A helical minibinder against a tetratricopeptide repeat domain

A tyrosine near the end of the target chain offered a binder both an aromatic ring to lean on and a hydroxyl for hydrogen bonding. The target was a tetratricopeptide repeat protein 7 N-terminal domain-containing protein from Polyneoptera, possibly a single domain of it, and the binder had 63 residues. All structures and binding effects were computed rather than measured.

Target: MAGRGRSCRIESEIEKSREESNWKKVVDLAEQLKLRSPDCECLANFLIGEGKLESFLEEFPPIDANISKARTGLTEAKRYLLSTANEQGRKAGVVLDANLLLGKLHYAMGMYEDSLNYYSQAELQTLTEKQLPSRGLRIVAESYAIKGKWKYRHSN

Starting binder: GIEERERTLREALANFQMALRAAQRAEKKLEGSETKETPTVRKLIRDLKREIAQTEAAIRALQ

Predicted structure:
């Protein structure tokens, strides 16, 4: 592998692209990172999954009319994100973010119980300093709203 | 009992309030943007305000 300095540069460029919501560039750079740095495979897979999910949602927002498209179109993003929602992802520092994105992904697919389970594992109240795009913030809001409705119904 | 019902309603309220804060932050990020996301977020905010008022009324009815 080329020196650590090159890997750090790619990771920095990825983070800048994420902040700009340039998801196609995030996927391209993450695929390069995966090929050139086997030690970063888990991080790269997470970024590929994130980029594929966010690219899809830009074209097909998470509304009822798009559920059928999401169930087929998000298959690859789901596989990538699931591969990091484990002990390897915890060691790579991405497991919290992976669970948030799996929650968002399942919400887009109309799988609301699964969505809530992933948001529960993400510990929403500890989500803090990463600047989420507006769609991410909306998904967080929808997760809290779903939790509120369940609690309200169970108050009877 | 009444204490359990009130506690559960207050948990519901807290979740709705957290939802509203996140939705309002999303709305602020959309300021000045022309996107489908804006009306979606605004509807969510309206719905959340209604849920909060409904939950607050339910809590008052127990007191």
């Amino acid at each position: 592998m080329a020196g650590r300095g090159r890997s750090c540069r790619i990771e920095s460029e990825i983070e800048k692209s994420r902040e700009e919501s340039n998801w196609k560039k995030v996927v391209d750079l993450a695929e390069q990172l995966k090929l050139r740095s086997p030690d970063c495979e888990c991080l790269a897979n997470f970024l590929i999954g994130e980029g594929k999910l966010e690219s899809f949602l830009e074209e097909f927002p998470p509304i009822d009319a798009n559920i059928s498209k999401a169930r087929t179109g998000l298959t690859e993003a789901k596989r990538y994100l699931l591969s990091t929602a484990n002990e390897q992802g915890r060691k790579a520092g991405v497991v919290l973010d992976a669970n948030l994105l799996l929650g968002k992904l399942h919400y887009a697919m109309g799988m609301y119980e699964d969505s809530l389970n992933y948001y529960s594992q993400a510990e929403l109240q500890t989500l803090t300093e990463k600047q989420l795009p507006s769609r991410g913030l909306r998904i967080v809001a929808e997760s809290y709203a779903i939790k509120g409705k369940w609690k309200y119904r169970h108050s009877n | 009992g009444i204490e359990e019902r009130e506690r559960t309603l207050r948990e519901a309220l807290a979740n709705f309030q957290m939802a509203l804060r996140a939705a309002q932050r999303a709305e602020k990020k959309l300021e000045g943007s022309e996107t489908k996301e804006t009306p979606t977020v605004r509807k969510l905010i309206r719905d959340l305000k209604r849920e909060i008022a409904q939950t607050e009324a339910a809590i008052r009815a127990l007191q």

That tyrosine, Tyr152, shared a target helix with Ala141, Tyr144, Ala145 and Gly148, along which the binder's first helix lay. Each mutant was made from the reference, the best design up to that point. Mutations were always in the binder, and all residues numbered above 63 belonged to the target.

Arg5→Lys changed a residue that rested against Ser155 and hydrogen-bonded to its backbone. Given this mutation, the binder was predicted to bind no differently. Lysine touched Ser155 and Asn156 without the hydrogen bond, which therefore seemed dispensable.

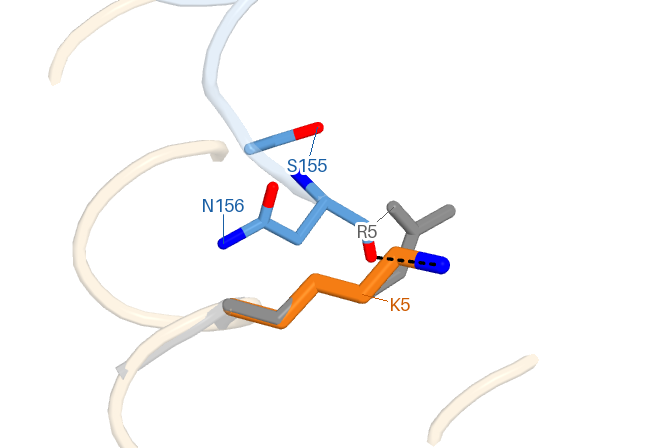
Arg5→Lys near target Ser155 and Asn156, with the old side chain in gray, the new one in orange and target residues in blue. Only one of the repeated predictions is pictured each time, with dashes for its possible hydrogen bonds; only those that persist from model to model count as bonds in the text.

Thr55→Leu replaced a second-helix residue lying against Tyr152. Next to the reference, the mutant bound equally well in the model. Leucine kept that contact, so extra hydrophobic bulk apparently added little.

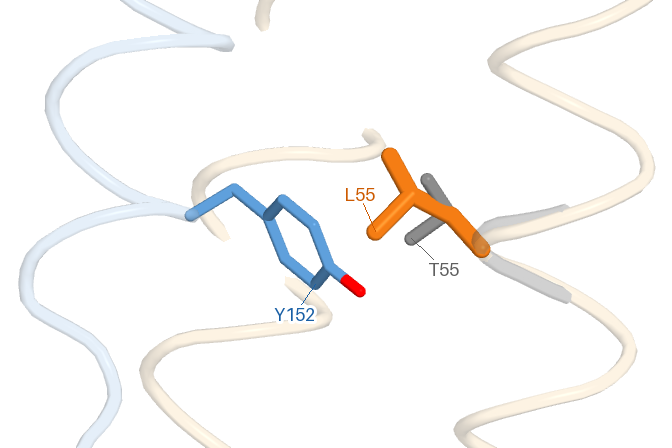
Thr55→Leu beside target Tyr152.

Ala12→Met lengthened a side chain that met Gly148, Lys151 and Tyr152. The takeaway was that predicted binding held steady. Methionine retained Gly148 and Tyr152 but lost Lys151, and its flexibility may have let it fit without benefit.

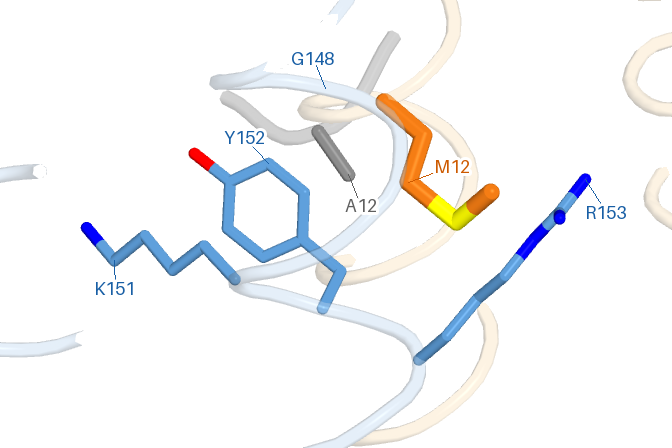
Ala12→Met with target Gly148, Lys151, Tyr152 and Arg153.

Ala19→Leu enlarged a residue seated among Ala141, Tyr144 and Ala145. This was likely a far poorer binder than the reference. No reliable bound arrangement emerged, probably because the helices ran too close here to admit leucine.

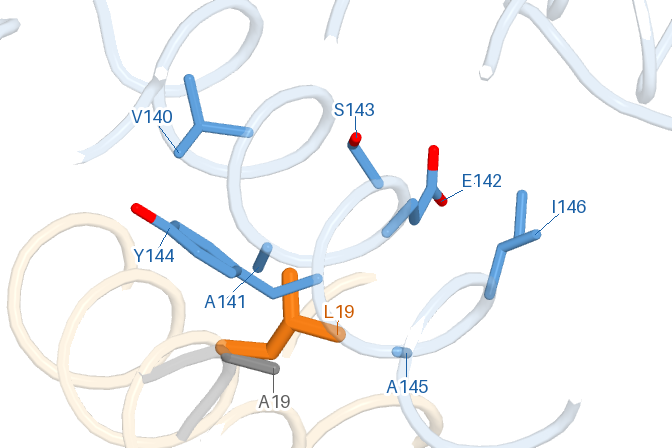
Ala19→Leu laid onto the earlier pose, beside target residues Val140 to Ile146.

Asn15→Ile removed an amide that touched Tyr144 and Lys147. The mutant was expected to keep the affinity of the reference. Isoleucine held both partners and added Gly148, which the binder's Ala12 lost, perhaps an even exchange.

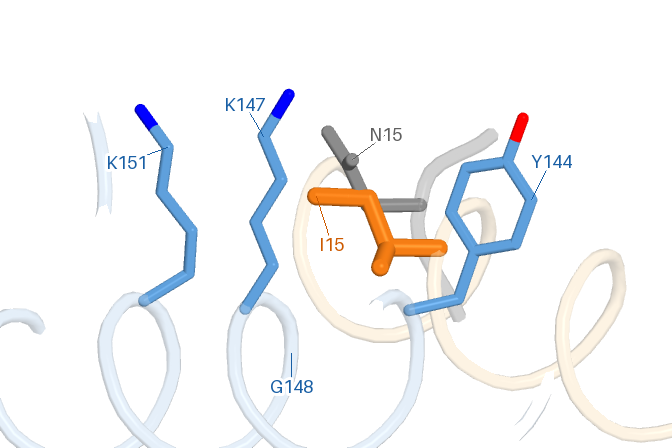
Asn15→Ile with target Tyr144, Lys147, Gly148 and Lys151.

Thr55→Phe returned to the threonine against Tyr152. With phenylalanine there, the binder was predicted to bind much as before. The ring met Tyr152, while the binder's Thr8, Leu9 and Ala12 each lost a contact. As with leucine, a larger side chain seemed to offer no net advantage.

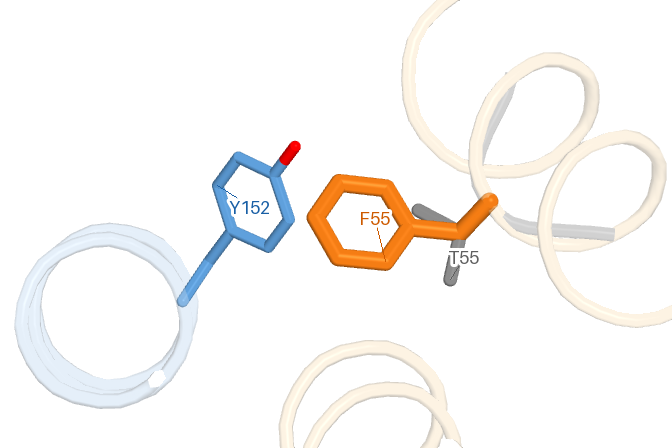
Thr55→Phe beside target Tyr152.

Lys36→Thr altered a second-helix residue with no consistent partner on the target. Compared with the reference, the mutant bound worse in the model. Threonine found no partner either, and the contacts did not explain the loss, although removing a positive charge may have mattered.

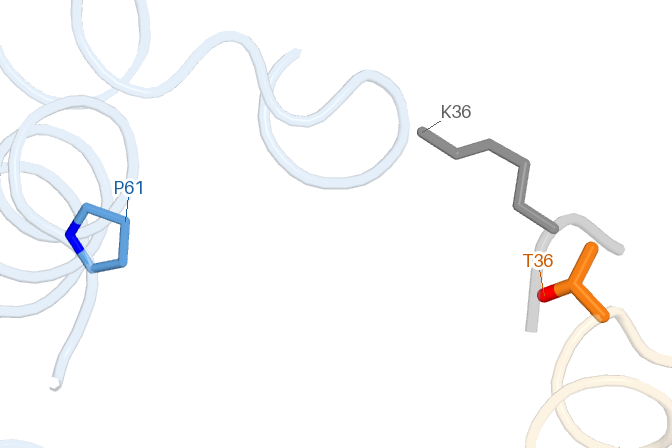
Lys36→Thr with target Pro61.

Met18→Gln put a polar side chain of similar length where methionine lay on Tyr144. The upshot was that predicted binding improved, and this mutant became the reference. Glutamine still rested on Tyr144, while the binder's Asn15 shifted from that ring to Gly148. An amide may have suited a partly exposed spot better than a hydrophobic chain.

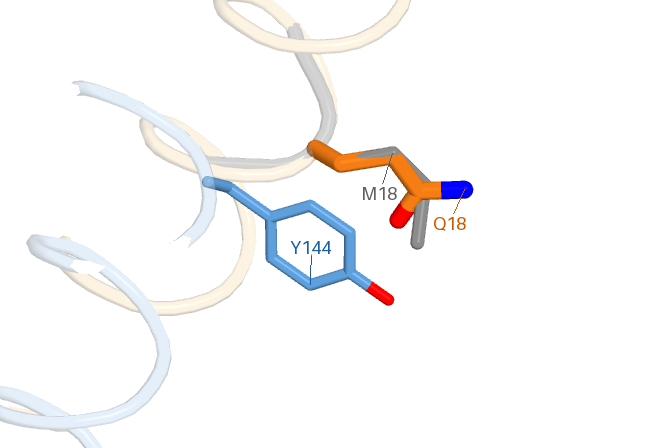
Met18→Gln beside target Tyr144.

Lys36→Leu, made with Gln18 in place, replaced a lysine that now grazed the target's Glu19. The result was likely a much poorer binder. Leucine lay against the target's Arg18, with a backbone hydrogen bond, yet these contacts did not compensate. Threonine and leucine both lacked lysine's charge, suggesting that it was useful near an acidic part of the target.

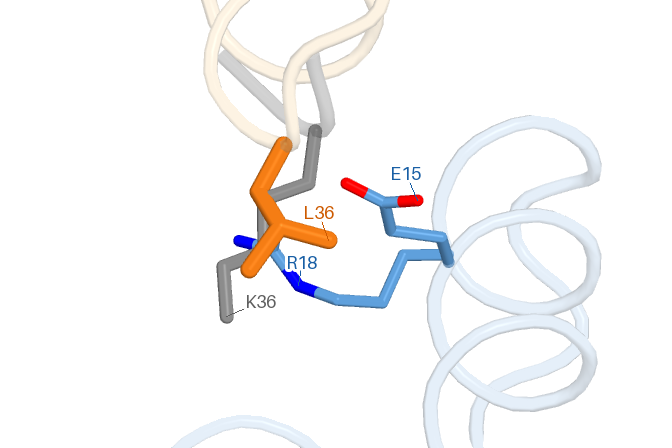
Lys36→Leu near target Glu15 and Arg18.

Gln54→Met changed a residue that both touched Tyr152 and hydrogen-bonded to it. The mutant was expected to retain the reference's affinity. Methionine only brushed the tyrosine, so the hydrogen bond probably contributed little, as is common where water competes.

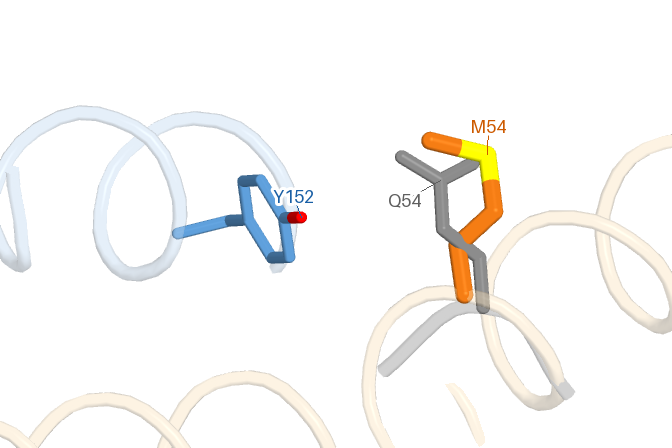
Gln54→Met beside target Tyr152.

Phe16→Val shortened a side chain spanning Ala145, Gly148 and Lys149. Given valine, the binder was predicted to bind far worse. Only the Gly148 contact survived. Alanine and glycine leave a shallow hollow on a helix, which the ring had probably filled and valine could not.

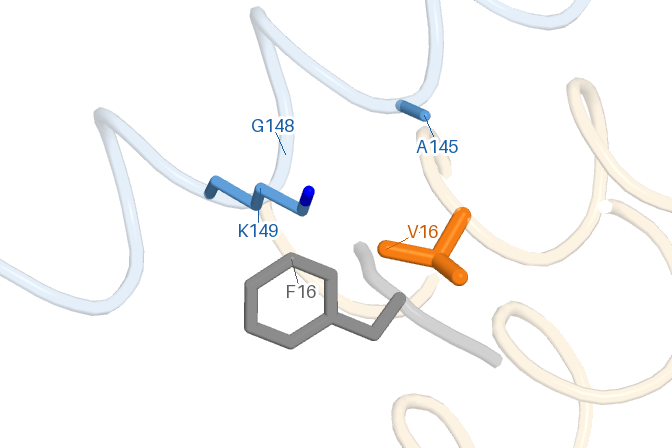
Phe16→Val with target Ala145, Gly148 and Lys149.

Ala26→Gly removed a methyl group that met Ser134 and Leu137. Beside the reference, the mutant bound worse in the model. Glycine scarcely reached either residue, and its tendency to loosen helices may have added to the cost.

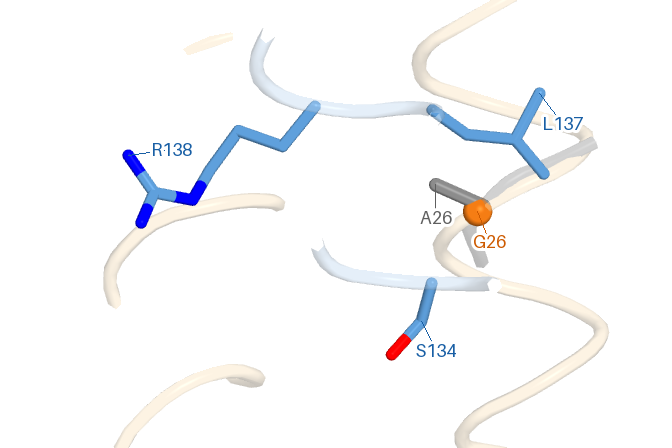
Ala26→Gly with target Ser134, Leu137 and Arg138.

Leu30→Asn made a polar residue of a leucine resting on Ser134. The takeaway was unchanged predicted binding. Asparagine hydrogen-bonded to the serine, and one kind of contact apparently stood in for the other.

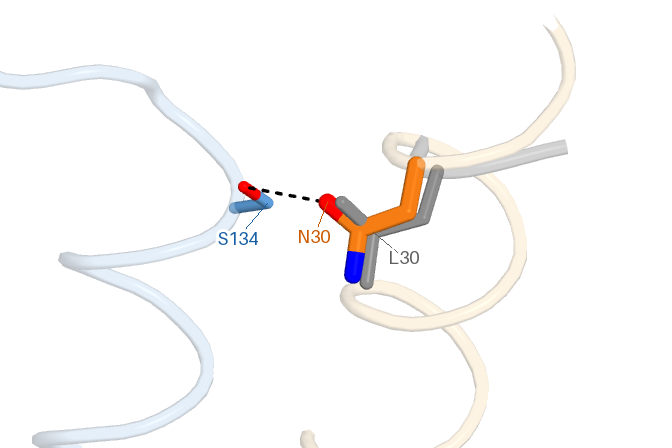
Leu30→Asn beside target Ser134.

Asn15→Ile was then made in the Gln18 reference, where the asparagine touched Lys147 and Gly148. This was likely a far poorer binder. Isoleucine again contacted Tyr144, Lys147 and Gly148, while the binder's Ala12 lost Gly148 and its Glu11 stopped resting on Lys151. The same mutation had been neutral alongside Met18, so positions 15 and 18, a helical turn apart and both near Tyr144, appeared to be coupled.

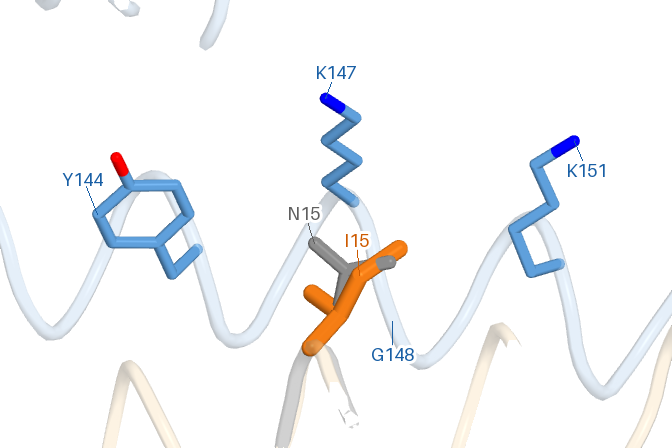
Asn15→Ile with target Tyr144, Lys147, Gly148 and Lys151.

Thr40→Asn changed a second-helix residue lying against Arg138. The mutant was expected to gain a great deal of affinity, and it became the reference. Asparagine itself only skimmed the target's Ser21 and Arg138. Elsewhere, the binder's Arg25 gained hydrogen bonds to the backbones of Thr128 and Lys130, and its Asn15 regained Tyr144, while its Val41 and Leu44 lost contacts. The benefit was probably indirect, through a slightly different seating of the binder.

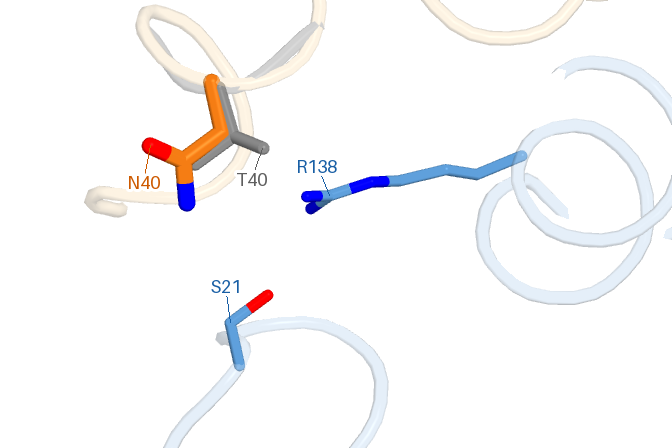
Thr40→Asn near target Ser21 and Arg138.

Ala19→Tyr, in the design carrying Gln18 and Asn40, revisited the alanine among Ala141, Tyr144 and Ala145. With this mutation, the binder was predicted to bind far worse. As with leucine, the model found no dependable pose, reinforcing the inference that there was little room.

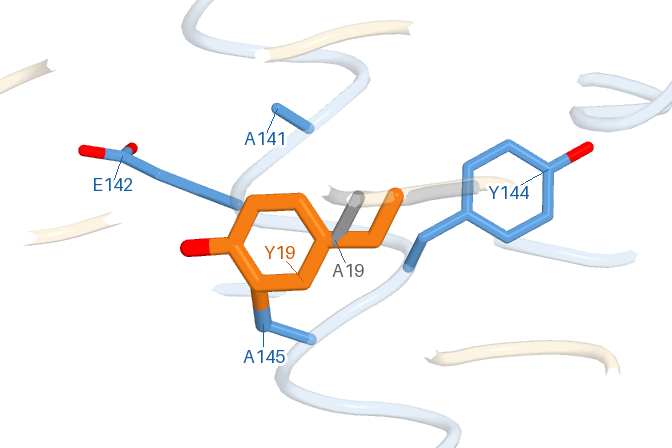
Ala19→Tyr with target Ala141, Glu142, Tyr144 and Ala145.

Ala22→Pro replaced a first-helix alanine touching Ala141. Next to the reference, the mutant bound about equally well in the model. Proline reached Leu137 and Val140 as well as Ala141, and this wider contact may have offset the strain that proline usually puts on a helix.

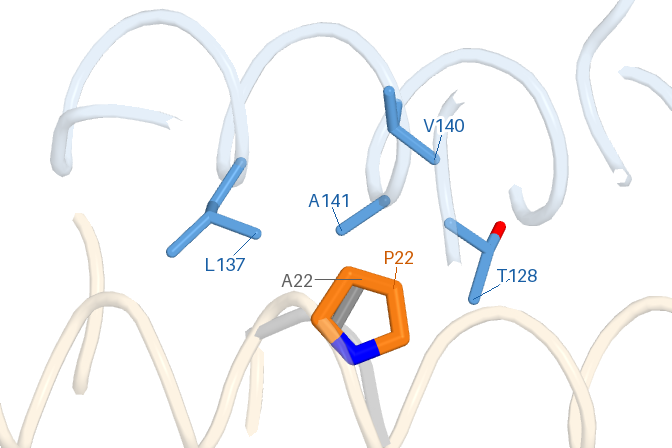
Ala22→Pro with target Thr128, Leu137, Val140 and Ala141.

The best design thus carried Met18→Gln and Thr40→Asn. It was predicted to bind far better than the starting binder, with a confidently modelled interface.

Final binder: GIEERERTLREALANFQQALRAAQRAEKKLEGSETKETPNVRKLIRDLKREIAQTEAAIRALQ

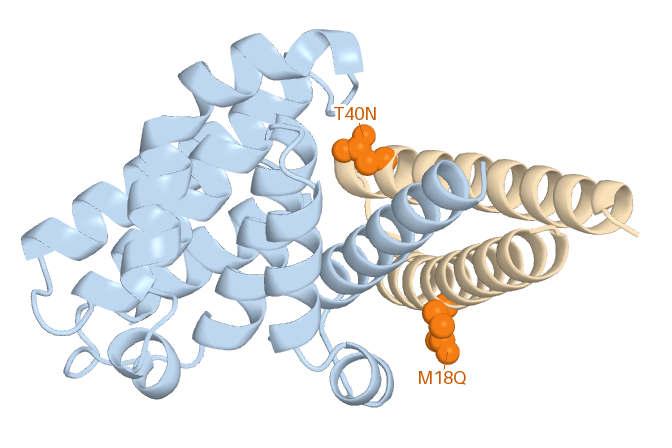
The final complex, with the target in pale blue, the binder in pale orange and the changed side chains as orange spheres.

The predictions favored a close fit between the binder's first helix and the target's stretch from Ser134 to Gly148. That meant a large ring at binder position 16 over Ala145, Gly148 and Lys149, and alanine at 19 and 26. Bulk at 19, a short side chain at 16 and glycine at 26 were the things to avoid. Near Tyr144, the predictions preferred glutamine at 18 paired with asparagine, rather than isoleucine, at 15.

On the second helix, they favored asparagine at 40 and lysine, rather than threonine or leucine, at 36. In the final model that lysine formed a salt bridge with the target's Glu58 and a hydrogen bond to the backbone of the target's Ser21, while the binder's Glu37 paired with Arg138. Positions 5, 12, 22, 30, 54 and 55 tolerated the changes tried, and conspicuous as Tyr152 was, larger or more hydrophobic side chains around it brought no predicted gain.